The target was an MLPTv-like winged helix-turn-helix domain-containing protein from Thermoplasma, with this sequence: MIKGKLENNYDMTDDEVKLLMFIKNHGGKVPLYRIKNESGVKDPEAVLKNLFDYGFAADDKERLGEKIILTNEGEFVGQAIRTREEKERIEKLKKEKKEKIKNRSSAQTQ

The starting design was a 64-residue minibinder: SPDLEEVERLIAAARRLAGEPGSLGPRKKRILREVYTEFTREELVQQLRYARPIVEDALREAAQ

This is the structural model for those sequences.
Amino acid sequence: MIKGKLENNYDMTDDEVKLLMFIKNHGGKVPLYRIKNESGVKDPEAVLKNLFDYGFAADDKERLGEKIILTNEGEFVGQAIRTREEKERIEKLKKEKKEKIKNRSSAQTQ
Amino acid sequence: SPDLEEVERLIAAARRLAGEPGSLGPRKKRILREVYTEFTREELVQQLRYARPIVEDALREAAQ
């Protein structure tokens, strides 16, 4: 298993993760114009095209106004990232508190 | 638990598919690998809605 520098991002950029999570937070389906106006991503069309290439998002053309949906892969990946980020946030908080105490102790061992 | 047998089948299928040379793209193989390496069985039960069609679609593609 490769656990390299982008493991929990599936080789996505920060903006790609941001857009994927924006769609997921809107129930996995959102109009394109809302992506452009509300996602906070600098170049949302370029980022969205990458999510299409990865197989994480797709067009939903059943109605007036184009909607973007997450695929099953996008939903799975989005949930995995969400879970990993929450675990890392909690672990980082624990580590920071313990590092202050441990710095006094590790001065003894170093 | 009620879904554990299905999770075991999905894990076994994902392991086999991710290890086969050939037909599946690297990102799909990475997702299949995550099914059997990165989640507990309980976590996978919570994600069955998405994991099941991912593995089933991959099985269908490999059968071609």

Let's begin at the site. The binder's second and third helices lay against a target helix carrying N72, E73, F76, V77, Q79 and A80. The second also reached the target's Y10 and D11, in a loop, and its Y54 and F56. Nothing here was measured: every structure and every effect on binding came from a model.

## Trial 1

The binder bearing R30->W/I54->E was predicted to stick far worse than the running best, at this point the starting design. The model could not place it reliably. Binder R30 had formed a salt bridge with target D11, while binder I54 had packed against target N72, E73 and F76. Tryptophan cannot make that bridge, and glutamate would bring a negative charge beside E73, so either swap could have been responsible.

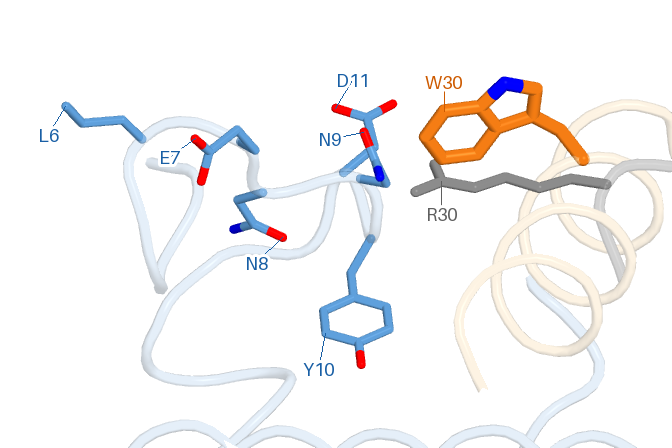
R30->W near target E7, Y10 and D11, with the old side chain gray, the new one orange and target residues blue. Each close-up shows one of several predicted models, with close polar atoms joined by dashes; only those that persist from model to model count as bonds in the text.

## Trial 2

Here's what R27->Y did: it sharply lowered predicted affinity. Binder R27 had hydrogen-bonded to the backbone of target Y10 and rested against target Y54 and F56. The variant had no trustworthy pose, perhaps because a rigid ring could not do both jobs of a long, flexible arginine.

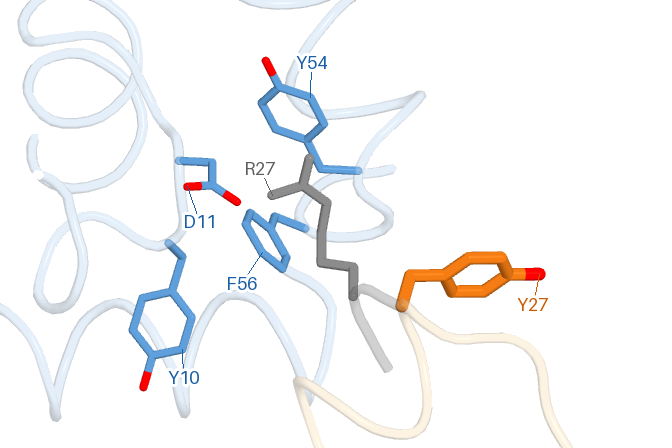
R27->Y beside target Y10, D11, Y54 and F56.

## Trial 3

After K28->Y, the binder was expected to hold on far more loosely than the running best. Binder K28 had only grazed target E73, yet the model no longer settled on a complex. Losing a positive charge near that glutamate may have mattered, but so faint a contact explained little.

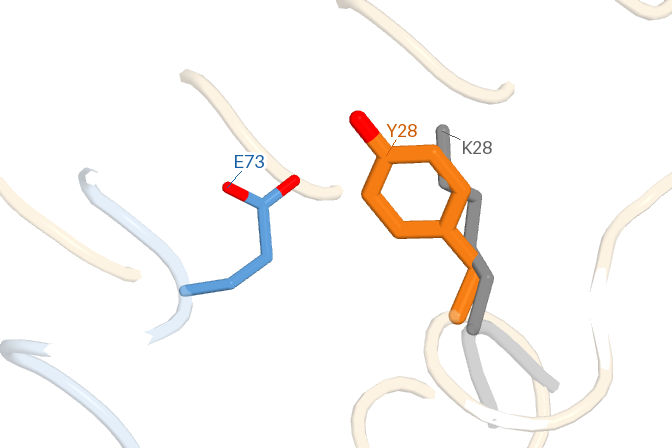
K28->Y beside target E73.

## Trial 4

The E38->K variant was set against the running best, and its computed binding was about the same. Neither side chain kept a steady contact with the target, which probably explained why reversing the charge mattered so little. Elsewhere, binder D57 came close to the like-charged target E73. The swap was not kept.

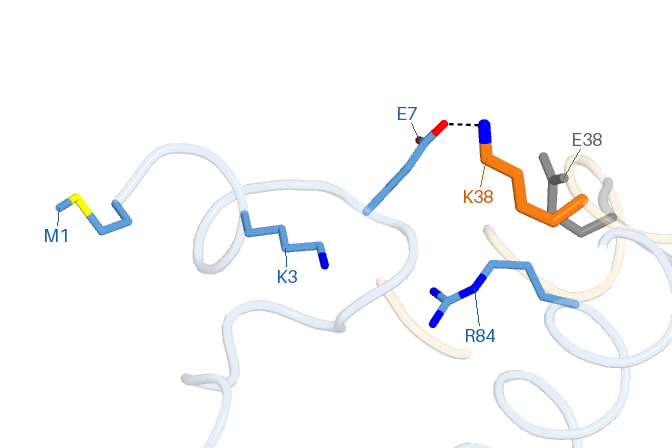
E38->K with target M1, K3, E7 and R84.

## Trial 5

V35->A/E43->R was strongly unfavorable for predicted binding, and left no dependable pose. Binder V35 had touched target F76, and binder E43 had formed a salt bridge with target K87. Arginine could have turned that attraction into repulsion, though the pair did not reveal each swap's share.

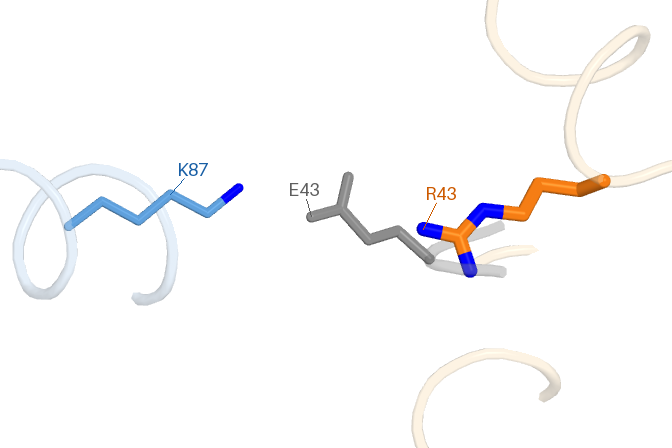
E43->R beside target K87.

## Trial 6

The binder bearing D3->E/Y36->F was predicted to stick far better than the running best. Binder position 3, in the first helix, made no steady target contact either way. Y36 had made none, but F36 packed against target F76. Binder V35 also gained target Y10 and V77, and binder E38 hydrogen-bonded to Y10 as binder E34 stopped packing there.

Removing the tyrosine hydroxyl plausibly let the ring settle into a nonpolar spot, although neither swap was tried alone. Both were carried forward in the new running best.

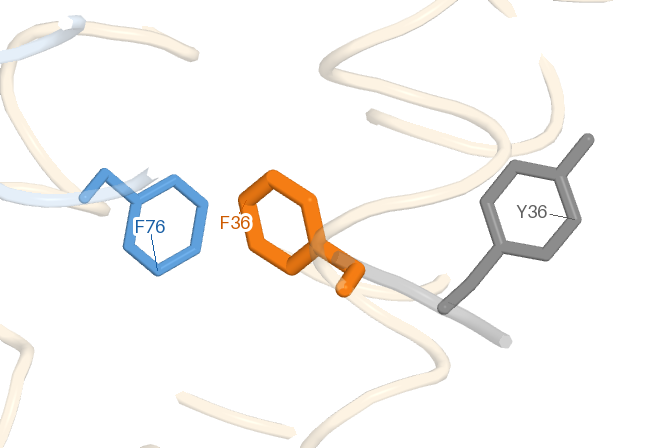
Y36->F beside target F76, with the old binder laid onto the new pose.

## Trial 7

Here's what E38->V/E43->F did: it greatly reduced modelled affinity. Binder E38 had been contacting target Y10, A80 and K87, and binder E43 had paired with K87. Now the pose shifted, with V38 making a backbone hydrogen bond to target K3, and F43 lying against target M1, F76, Q79 and T83. Binder V35 lost target Y10 and V77, and binder F36 lost F76. The new contacts apparently did not repay those losses.

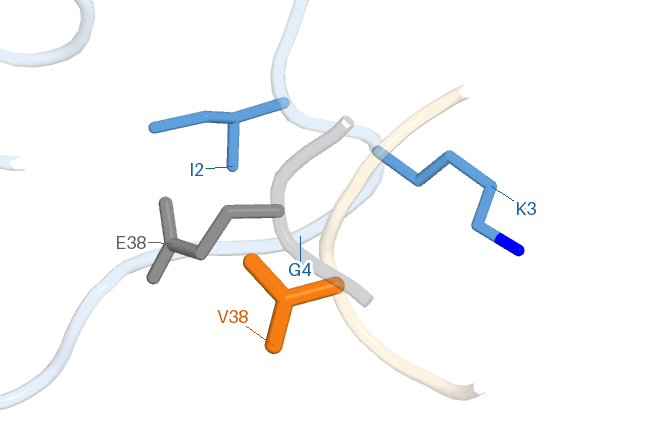
E38->V near target I2, K3 and G4.

## Trial 8

After E38->R, the binder's computed grip was far looser than that of the running best. The arginine left the glutamate's partners for target E7, while binder I31 and V35 lost target V77, and binder R27 lost target F56. A positive charge here had been tolerated in trial 4, but E38 had since joined the interface, which may explain the difference.

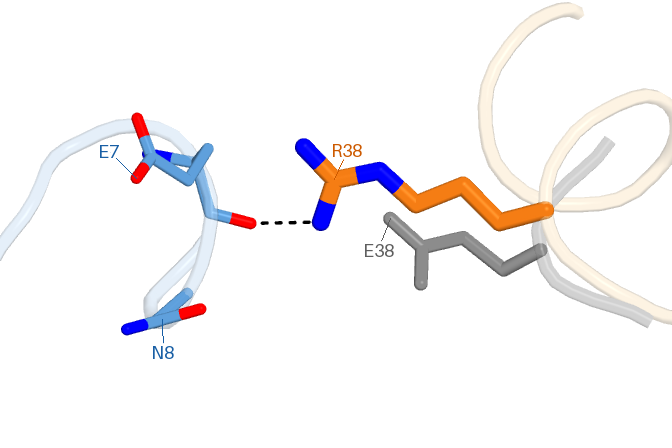
E38->R near target E7 and N8.

## Trial 9

The R27->Y variant, now built on the new running best, proved far inferior in predicted binding. Once more, no reliable pose emerged. The arginine's hold on target Y10, Y54 and F56 seemed to matter in both backgrounds.

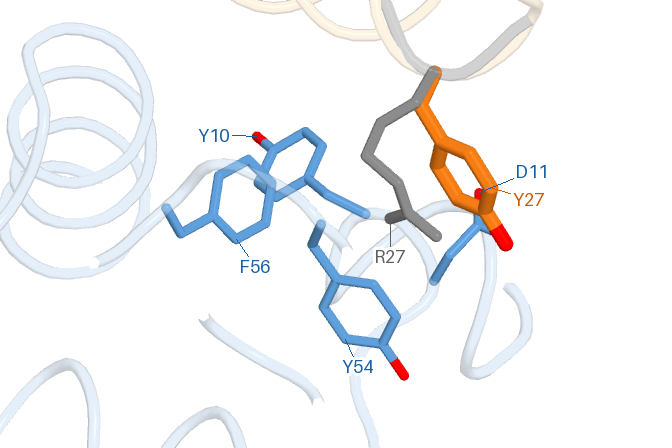
R27->Y with target Y10, D11, Y54 and F56, laid onto the earlier pose.

## Trial 10

V35->A was favorable for predicted binding. The binder's valine had touched target Y10, F76 and V77, and alanine kept the first two. Binder E38 lost its hydrogen bond to Y10 but gained packing against target R84. A smaller side chain may have let the helix sit more comfortably against the two rings.

This design became the running best. It also cast suspicion on E43->R in trial 5, although that background had been different.

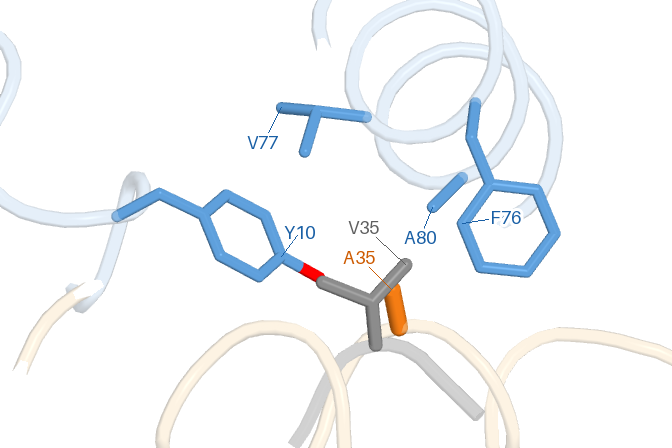
V35->A among target Y10, F76, V77 and A80.

## Trial 11

The binder bearing E20->P/P26->A was expected to stick about as well as the running best. Neither position, one in a loop and one in the second helix, touched the target steadily before or after. Binder L24 gained target D53 and Y54, while binder R27 moved its hydrogen bond from the target's Y10 backbone to that of D11 and lost F56. Gains and losses seemed to cancel, and neither swap was kept.

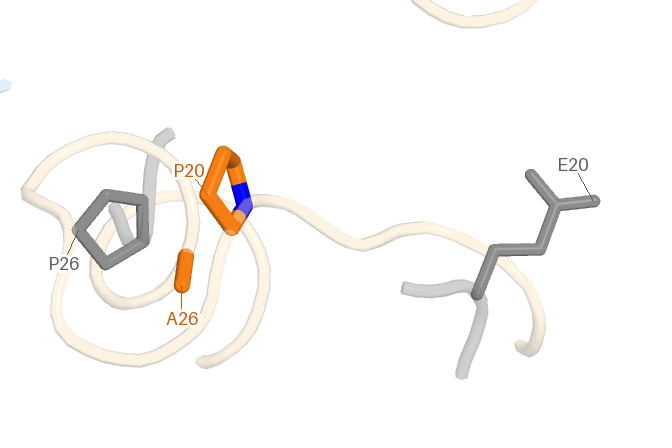
E20->P/P26->A, with no target residue close enough to draw.

## Trial 12

Here's what F39->W/P53->K did: it cut predicted affinity steeply, leaving no credible pose. Binder F39, in a loop, had nestled against target F76, Q79, A80 and T83, and binder P53 had touched target N72. Tryptophan may have been too bulky, or losing proline may have reshaped the third helix.

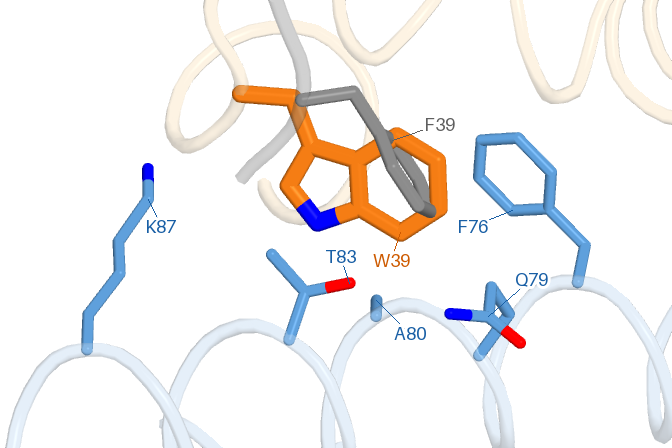
F39->W among target F76, Q79, A80, T83 and K87.

## Trial 13

After F36->M/A51->G, the binder was modelled as holding on far more loosely than the running best, and could not be placed with confidence. Both original residues had packed against target F76. Methionine gave up the ring, and glycine gave up a methyl group and tends to loosen helices, so either might have weakened that pocket.

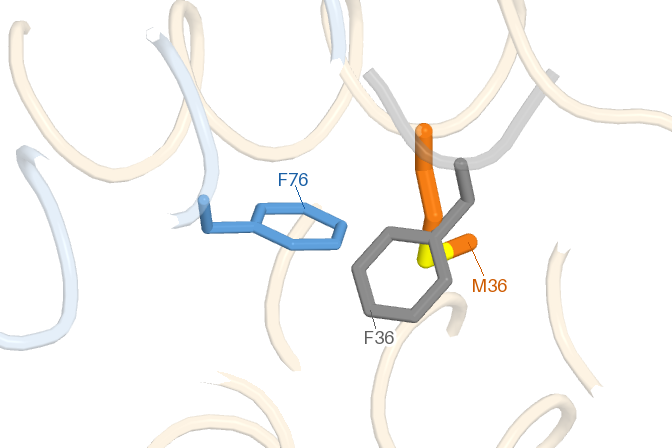
F36->M beside target F76.

## Trial 14

The P26->A variant was compared with the running best, and its computed binding was inferior. Neither residue contacted the target steadily. Next door, binder R27 traded the target's Y10 backbone and F56 for a salt bridge with D11 and a hydrogen bond to Y54, and binder R30 stopped packing on Y10. Proline may have helped position these arginines, in which case E20->P had offset its loss in trial 11.

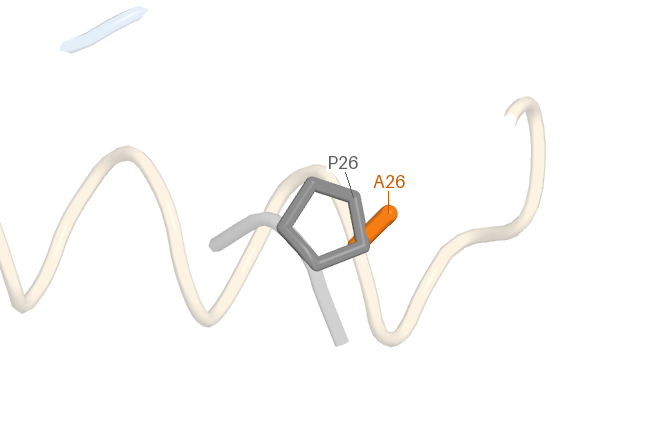
P26->A, with no target residue within drawing range.

## Trial 15

E43->Q/A51->R was highly unfavorable for predicted binding, with no convincing pose. By now binder E43 only brushed target T83 and K87, whereas binder A51 sat against target F76. Crowding by the arginine seemed the likelier cause, but the lost negative charge could also have contributed.

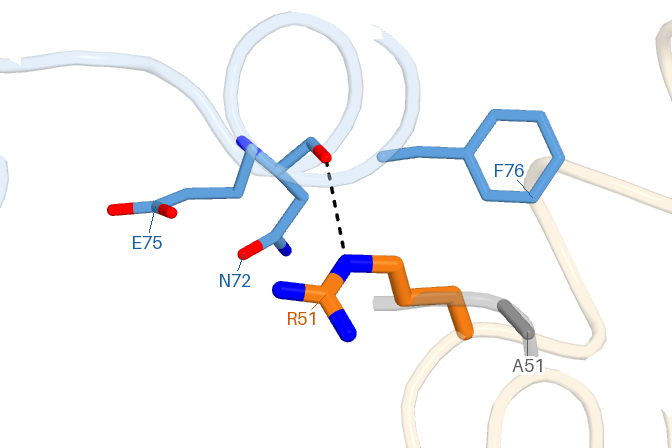
A51->R near target N72, E75 and F76.

## Trial 16

The binder bearing L44->S was predicted to stick far worse than the running best. Leucine had packed against target F76, and serine made no steady contact. Binder F36 lost F76 too, and binder E38 lost target A80. New contacts, including a salt bridge from binder K28 to target E73, did not compensate. The leucine probably supported the whole nonpolar cluster.

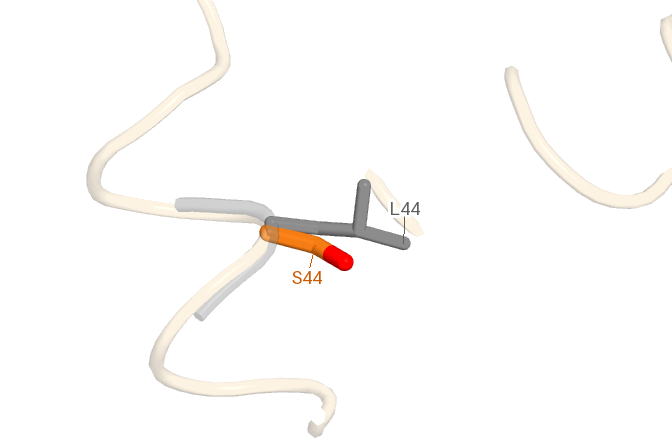
L44->S, with no target residue near enough to show.

## Trial 17

Here's what E56->A did: it left expected affinity roughly unchanged. This position in the binder's third helix had no steady target contact either way. Binder K28 gained a salt bridge with target E73, without evident benefit, and the swap was not kept.

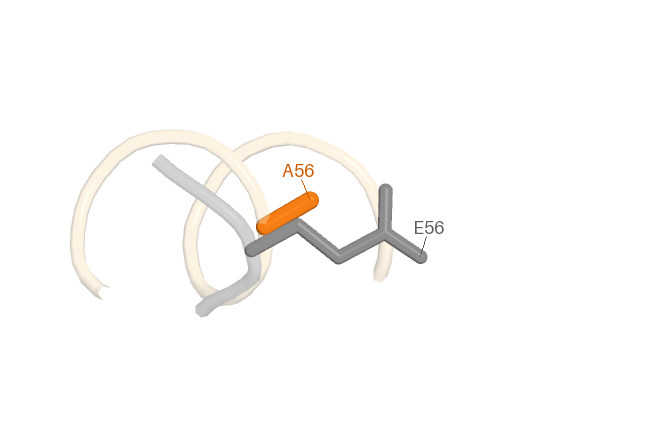
E56->A, with no target residue close enough to appear.

## What the predictions favored

The best design overall came from trial 10 and carried D3->E/V35->A/Y36->F. Its interface was modelled with confidence, and its predicted binding was far better than that of the starting design.

Its sequence was: SPELEEVERLIAAARRLAGEPGSLGPRKKRILREAFTEFTREELVQQLRYARPIVEDALREAAQ

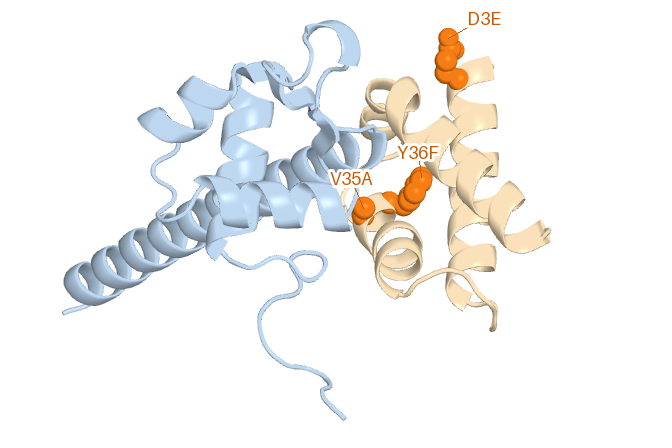
The final complex, with the target pale blue, the binder pale orange and the changed side chains as orange spheres.

So what did this target want? Above all, the predictions favored a close, largely nonpolar enclosure for target F76, built from binder I31, A35, F36, F39, L44, Q47, Y50, A51 and I54. Fit appeared to matter more than bulk: the best design had alanines at 35 and 51, phenylalanines at 36 and 39, and leucine at 44.

Around that core, the predictions favored arginine at binder position 27, against target Y10, Y54 and F56, with proline just before it, and glutamate at 38, near target A80, R84 and K87. Binder R30 kept its salt bridge with target D11, though it was never swapped alone.

The single swaps to avoid were tyrosine at binder position 27 or 28, serine at 44, alanine at 26, and arginine at 38 once that position was engaged. Paired swaps also warned, less decisively, against removing the negative charge at 43 or putting charged or bulkier side chains around target F76.